Shaping a nanobody against a Pseudoxanthomonas DUF2845 domain-containing protein

The nanobody covers a patch of short strands, their neighboring loops and part of a helix on the target, a DUF2845 domain-containing protein from Pseudoxanthomonas. This surface offers backbone for hydrogen bonding alongside a mix of nonpolar and charged side chains.

The target sequence, possibly one domain of the protein, is: MRAAIFCFFLLLSAPALADTYAFGNRLVVSGDGAGKVMEVAGKPDRIVNLENEQGAVYGERWDYYLGGKTVSIYLIDGIVKQITEAR

The starting nanobody is: EVQLVESGGGLVQPGGSLRLSCAASGRTDDVNLMGWYRQAPGKGRELVAGIRVRDGRTGYADSVKGRFTISRDNAKNTLYLQMNSLRPEDTAVYYCAFSLREGNMFSLRNFDYWGQGTLVTVSS

Modelled complex:
């Protein structure tokens, strides 16, 4: 009971750090819908299902291959939750 | 190592213009990203406009595109935001920020140096 309450507050108390990425002169930000991502960044090069440890799908990762780097946009229920940029 | 000071905020009527300046001092050689962020009452801090130093590429939030222009004067170590056709919803504290990180991530957590902010109020 106490541990669950603490975990619940920790999960809810952190404001989501908004991710923002510039595709050309337009931005994709956390909270954007899949439609806006498509309009701004275009069709992803690869779409990967996000699975928990039990194999249940809970979202998608859209990968964009941009000149030797990969930009990944994580969508849950069609909403951007995270963006990463990796080489 | 980098100090940022904003200026140019104030009260302006809807449809008016303001030009914000961000004077940078200290060691700026490694700065890759520069941006203007704003925070309206009750809202999170959001990117308004950004520029990548390496190639001058700019990006704008949809809400300001076509009205705001980010620019820099490399010789004066100064970042600017020209704000035209101002609306009441542009009312916020505006911050300049610099980042040393490579790439195009303008996420708040990537910015190491922040100014103190300058208030812009758009009201009739």
């Amino acid at each position: 009971m106490r541990a669950a309450i603490f975990c619940f507050f920790l999960l809810l108390s952190a404001p989501a750090l908004a991710d923002t990425y510039a595709f050309g002169n337009r931005l994709v930000v956390s909270g954007d819908g899949a439609g806006k991502v498509m309009e701004v960044a275009g069709k992803p090069d690869r779409i990967v299902n996000l699975e928990n440890e039990q194999g249940a799908v809970y979202g998608e990762r859209w990968d964009y291959y941009l000149g030797g780097k990969t930009v990944s946009i994580y969508l849950i229920d069609g909403i951007v939750k995270q963006i990463t940029e990796a080489r | 190592e980098v100090q940022l000071v904003e200026s140019g905020g104030g009260l302006v009527q809807p449809g008016g213009s303001l030009r914000l300046s961000c004077a940078a001092s200290g060691r700026t050689d490694d700065v890759n990203l520069m941006g203007w962020y704003r925070q309206a009452p009750g809202k999170g801090r959001e990117l308004v406009a950004g520029i990548r130093v390496r190639d001058g590429r700019t990006g704008y939030a949809d809400s300001v595109k076509g009205r705001f222009t980010i620019s820099r004067d490399n010789a004066k170590n100064t970042l600017y935001l020209q704000m035209n056709s101002l609306r009441p919803e542009d009312t916020a504290v505006y911050y300049c920020a610099f980042s040393l990180r490579e790439g195009n991530m303008f996420s708040l957590r990537n910015f190491d140096y922040w100014g103190q902010g300058t208030l812009v109020t758009v009201s009739s």

All structures and binding outcomes here come from computation, and none has been measured. Numbering runs sequentially along each chain, not by an antibody scheme, and residues belong to the binder unless assigned to the target.

At the start, CDR3 lies along a target strand. Asn104 pairs its backbone with target Ala22, and Phe106 and Ser107 pair theirs with target Thr20. Met105 rests against target Tyr21, Ile83 and Glu85, while Glu102 and Arg109 form salt bridges with target Arg87 and Asp19, respectively. In the framework, Leu47 meets target Thr20 and Leu27, and Asp62 pairs with target Arg26 and Lys36. This nanobody is the current lead, and each design is built on and compared with whichever holds that place.

The first design, Phe106Met + Arg109Gly, is expected to be a much weaker binder. It gives up the aromatic ring against target Thr20 and Ala22 and the positive charge that meets target Asp19. The variant cannot be placed reliably on the target, and either loss could be responsible.

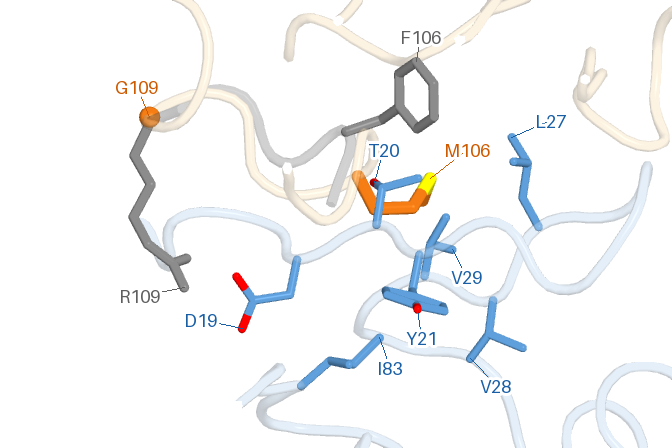
Phe106Met + Arg109Gly laid onto the earlier pose near target Asp19, Thr20 and Leu27, with old side chains gray, new ones orange and target residues blue. Each close-up shows one of several predicted models, with close polar atoms joined by dashes; the text counts only contacts that most of the models share.

With Thr58Ala, computed binding goes up. This CDR2 position only grazes target Gly24 and Asn25, before and after. Framework Lys65 newly settles against target Arg26, but these are like charges, and the contacts do not clearly explain the gain. The design becomes the current lead.

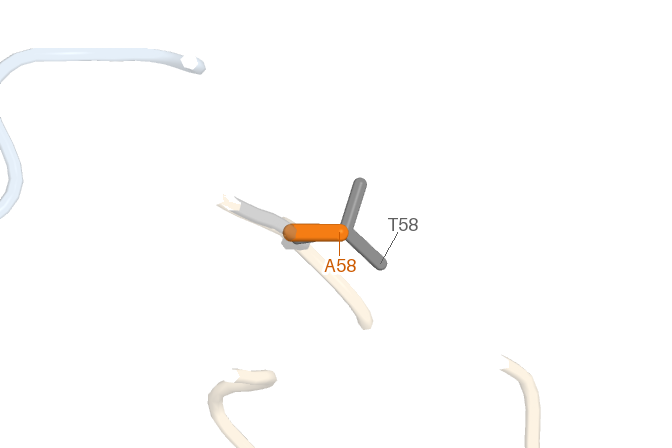
Thr58Ala, with no target residue close enough to draw.

Gly103Glu + Met105Gly brings a large predicted loss. In the current lead, Met105 spreads across target Asp19, Tyr21, Ile83 and Glu85, a surface glycine cannot cover. Glu103 also puts an acid near target Glu85. Lost packing and repulsion are both plausible, but no dependable complex emerges to distinguish them.

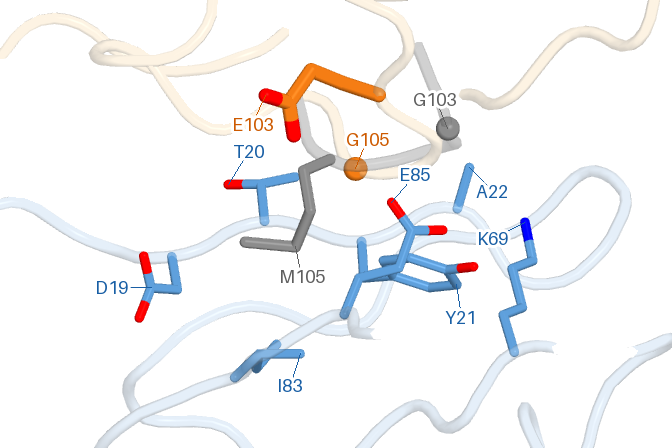
Gly103Glu + Met105Gly overlaid on the earlier pose beside target Tyr21, Lys69, Ile83 and Glu85.

Predicted affinity is higher for Glu102Asp + Leu108Ile. Both changes are conservative, shortening an acid and moving a nonpolar branch. Position 102 still only brushes target Glu85, as does position 108 target Ala18, so the contacts leave the gain unexplained. Both changes join Ala58 in the current lead.

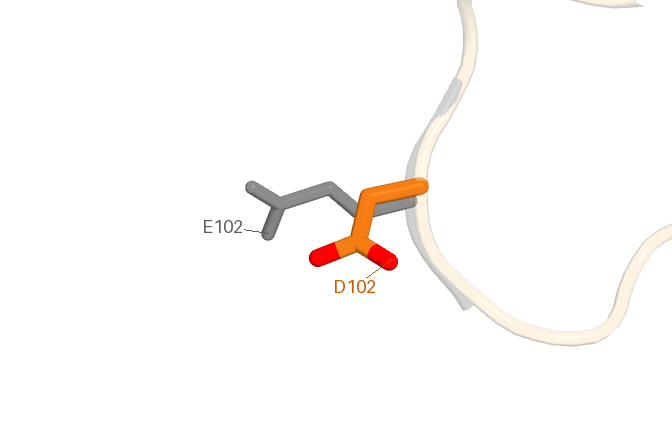
Glu102Asp, with no target residue near enough to show.

Ala58Thr + Asp102Gly + Gly103Glu + Arg109Gly is strongly disfavored by the calculation. Arg109, which in the current lead lies against target Leu17 and hydrogen bonds to its backbone, loses its side chain. The helpful alanine goes too, and moving glycines around may reshape CDR3. The binding geometry is uncertain, and no single change can be blamed.

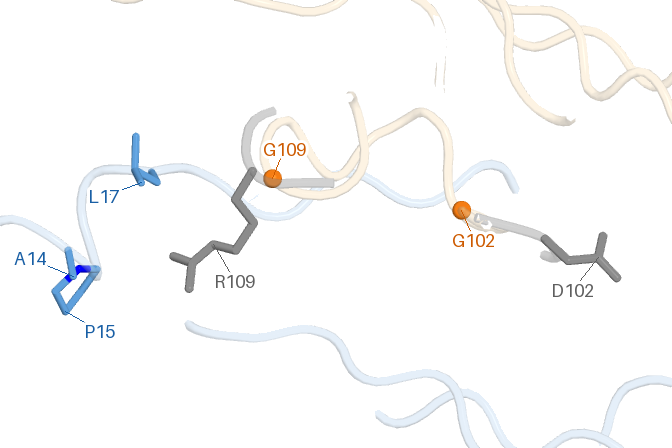
Asp102Gly + Arg109Gly overlaid on the earlier pose near target Ala14, Pro15 and Leu17.

Computed binding falls sharply with Asp102Glu + Phe106Trp + Ile108Leu + Arg109Leu. This undoes the favored conservative pair, enlarges the ring over target Thr20 and Ala22, and removes the side chain that hydrogen bonds to target Leu17. Without a trustworthy structure, their shares are unclear.

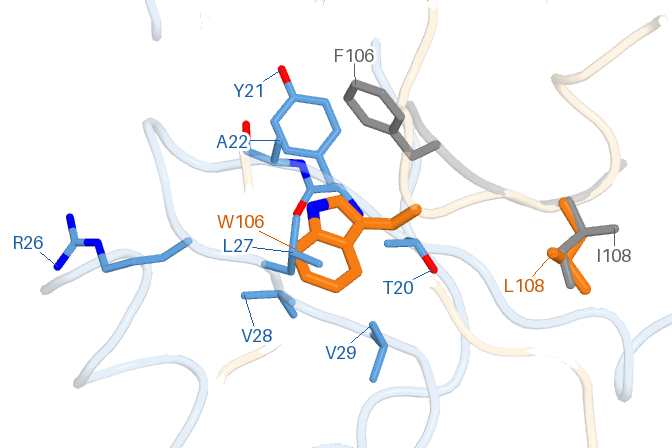
Phe106Trp + Ile108Leu set on the earlier pose by target Thr20, Ala22 and Leu27.

Gly59Asp + Phe106Val is expected to bind far more weakly. Gly59 skims the target from Gly24 to Leu27, where there may be little room for a side chain. Valine probably covers target Thr20 and Ala22 less well than a flat ring. Both ideas are inferences, since the variant's position is unresolved.

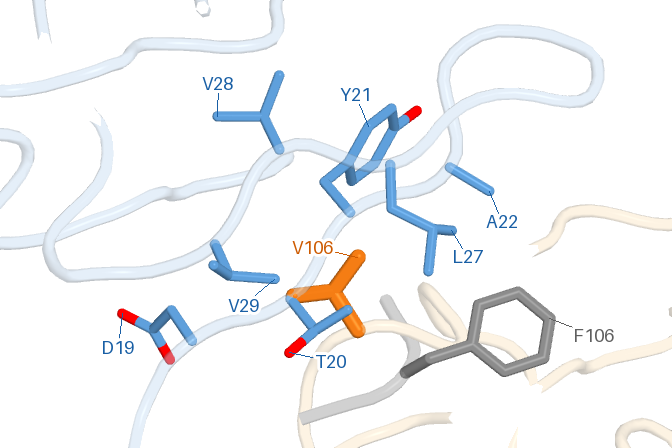
Phe106Val overlaid on the earlier pose near target Thr20, Ala22 and Leu27.

Phe106Trp alone gives a predicted loss. Tryptophan keeps the backbone hydrogen bond to target Thr20 and still lies against target Thr20 and Ala22. The larger ring can therefore fit, but here it gains no new partner, and the contacts do not show why it fares worse.

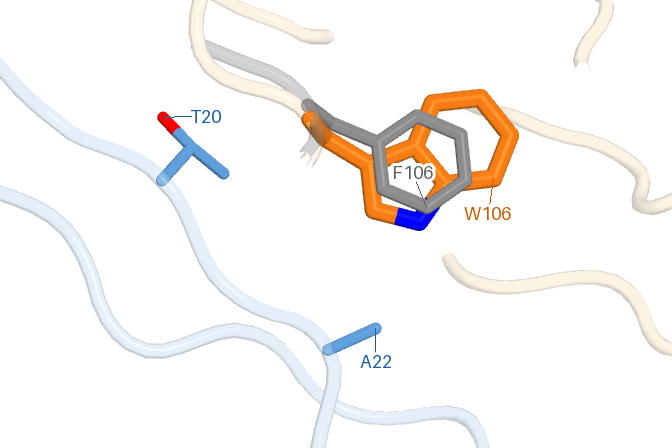
Phe106Trp with target Thr20 and Ala22.

For Phe106Met + Ser107Glu, predicted affinity is much lower. Ser107 hydrogen bonds to target Asp19 and to the backbone of target Thr20. Glutamate replaces its small hydroxyl with a negative charge beside an acid, a likely mismatch. The ring at 106 is also gone, and no clear binding arrangement results.

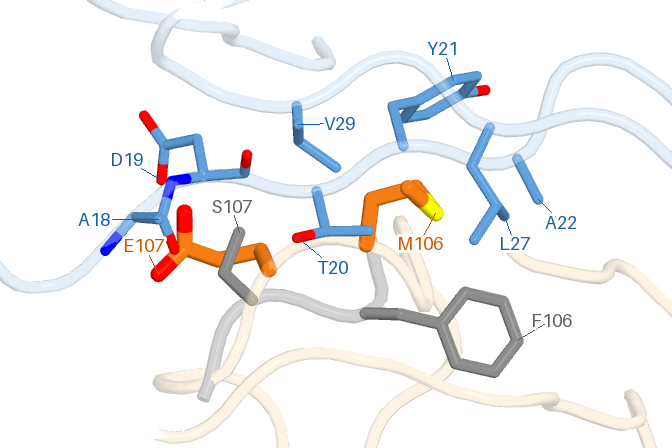
Phe106Met + Ser107Glu set on the earlier pose beside target Asp19, Thr20 and Ala22.

The calculation heavily disfavors Gly59His + Gly103Ala + Asn104Phe + Ser107Asn. Every change adds bulk, including at Asn104, which sits against target Tyr21, and at Ser107, beside target Asp19. Crowding could keep the backbones from pairing, though the model offers no reliable complex to check.

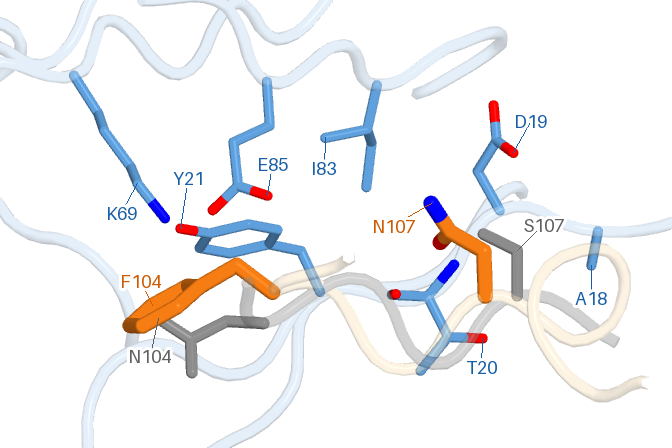
Asn104Phe + Ser107Asn overlaid on the earlier pose near target Asp19, Tyr21 and Glu85.

Asn110Tyr produces a large predicted loss. Asn110 has no lasting contact with the target, yet the variant can no longer be positioned with confidence. Contacts do not explain this; the asparagine may help CDR3 hold its shape.

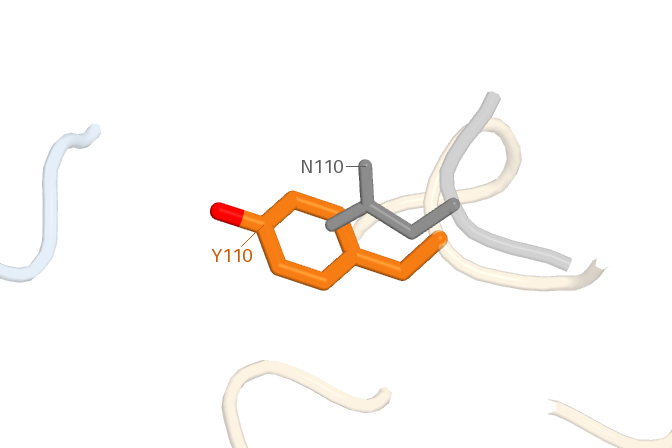
Asn110Tyr on the earlier pose, with no target residue close enough to draw.

With Met105Ile, computed binding goes down steeply. Methionine's flexible, unbranched chain lies across target Asp19, Tyr21, Ile83 and Glu85. Isoleucine is also nonpolar, but it is shorter and branches next to the backbone. It yields no convincing fit, suggesting that shape matters here.

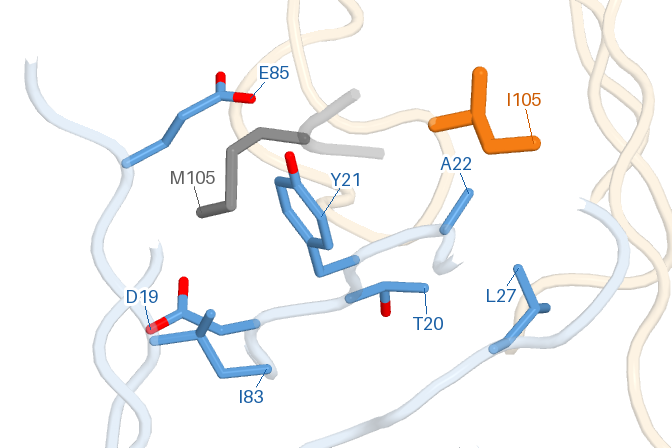
Met105Ile laid onto the earlier pose by target Tyr21, Ile83 and Glu85.

Asn104Ser + Met105Phe is expected to be a far weaker binder. Serine offers less surface to target Tyr21, while a rigid ring may not follow methionine's path toward target Ile83. The complex is poorly defined, and the effects cannot be separated.

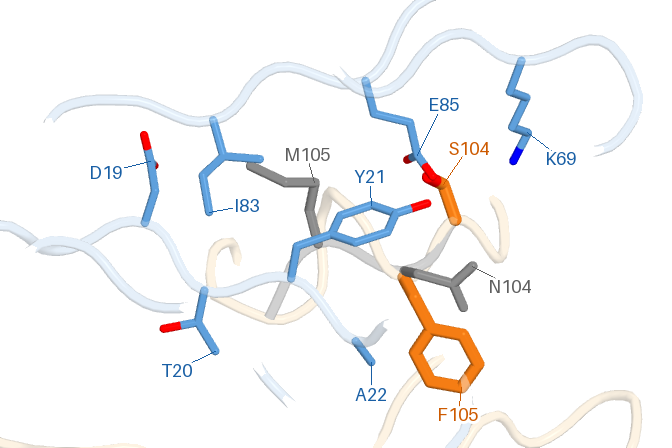
Asn104Ser + Met105Phe overlaid on the earlier pose near target Tyr21, Ala22 and Ile83.

Predicted affinity is far lower with Met105Leu. Leucine branches farther from the backbone than isoleucine, yet it too leaves the binding mode in doubt. Together, these single changes suggest that the surface around target Tyr21 and Ile83 needs methionine's reach and flexibility as well as its nonpolar character.

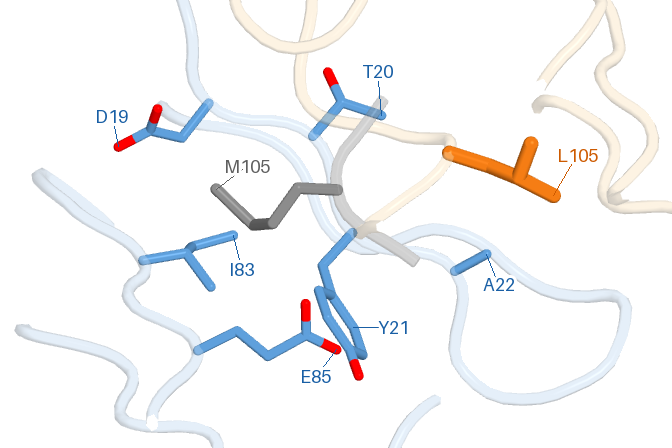
Met105Leu set on the earlier pose beside target Tyr21, Ile83 and Glu85.

Arg57Lys + Asp102Gly + Phe106Met + Ser107Lys brings a steep predicted loss. It alters the residue against target Gly24, removes the ring over target Thr20 and Ala22, and discards serine's hydroxyl. Lysine might seem suited to target Asp19, but no settled complex appears. Size may matter more than charge at 107, although that position has only changed in company.

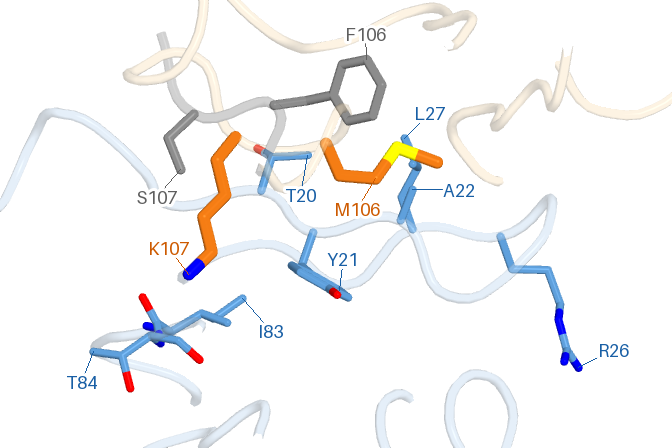
Phe106Met + Ser107Lys overlaid on the earlier pose near target Thr20, Tyr21 and Ala22.

Asp30Ser + Arg57Leu + Phe106Trp + Ile108Glu is favored by the calculation. Where Ile108 only grazes target Ala18, Glu108 hydrogen bonds to its backbone and rests against target Leu17, extending the pairing between the chains. Trp106 keeps phenylalanine's contacts and now also reaches target Leu27. Leu57 lies against target Gly24 as arginine does, and position 30 in CDR1 still makes no steady contact. Leu47 loses its contact with target Thr20, and Asn104 its backbone hydrogen bond to target Glu85.

Because Phe106Trp alone is a predicted loss, the accompanying changes presumably either accommodate it or outweigh it. Glu108 is a plausible contributor, but no design isolates it. All four changes pass into the current lead.

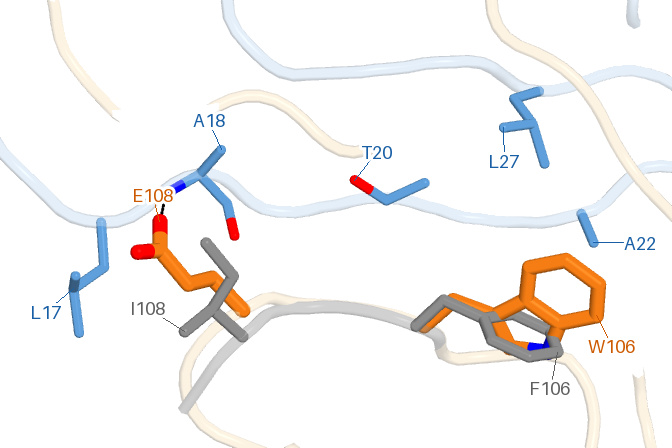
Phe106Trp + Ile108Glu with target Leu17, Ala18, Thr20, Ala22 and Leu27.

Computed binding drops greatly with Leu57Ser + Ala58Thr + Asn104Glu + Arg109Tyr. In the current lead, Arg109 again forms a salt bridge with target Asp19, which tyrosine cannot make. The design also adds charge beside target Tyr21 and Ala22, shrinks the side chain at target Gly24 and restores Thr58. Its placement is too uncertain to say which matters most.

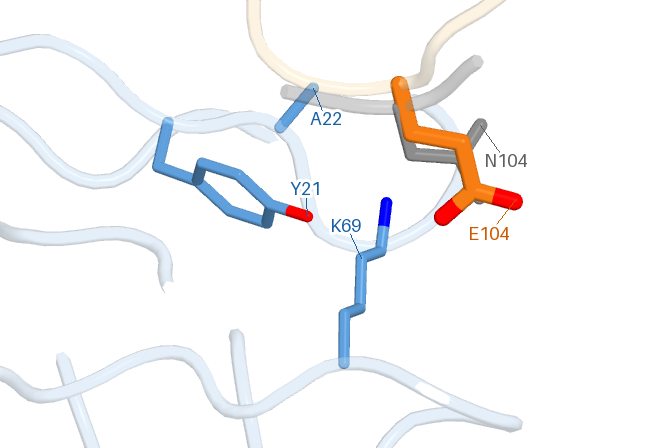
Asn104Glu with target Tyr21, Ala22 and Lys69.

The best design overall is Asp30Ser + Arg57Leu + Thr58Ala + Glu102Asp + Phe106Trp + Leu108Glu, which is expected to be a much stronger binder than the start and has a confidently modelled interface.

Its sequence is: EVQLVESGGGLVQPGGSLRLSCAASGRTDSVNLMGWYRQAPGKGRELVAGIRVRDGLAGYADSVKGRFTISRDNAKNTLYLQMNSLRPEDTAVYYCAFSLRDGNMWSERNFDYWGQGTLVTVSS

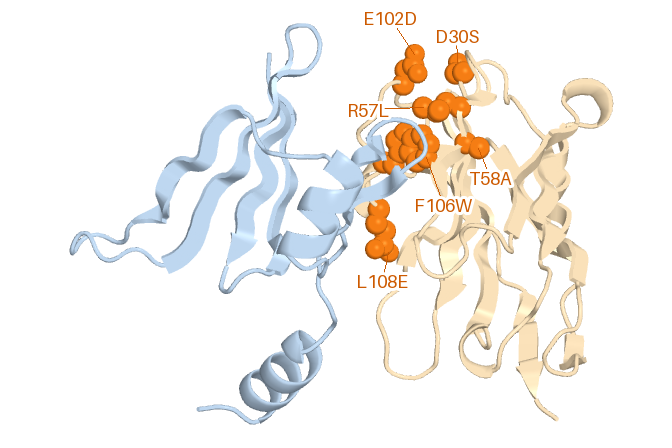
The whole final complex, with the target pale blue, the binder pale orange and side chains that differ from the start as orange spheres.

Against this target, the predictions favor a CDR3 whose residues 104 to 109 carry the interface, with backbone pairing to target Ala18, Thr20 and Ala22. The clearest side-chain preference is methionine at 105, against target Tyr21 and Ile83. Evidence from combined changes also points to asparagine at 104, an aromatic ring at 106, and a small hydrogen-bonding serine at 107 and arginine at 109 around target Asp19. Tryptophan at 106 and glutamate at 108 are favored only as part of a set. Outside CDR3, the calculation prefers a small alanine at 58, while Leu47, Leu57 and Asp62 supply supporting contacts with target Leu27, Gly24 and Lys36, respectively.

The predictions argue against branched side chains at 105 and tyrosine at 110. More tentatively, they disfavor replacing the glycines at 59 and 103, enlarging Ser107, or giving up the ring at 106 or the positive charge at 109.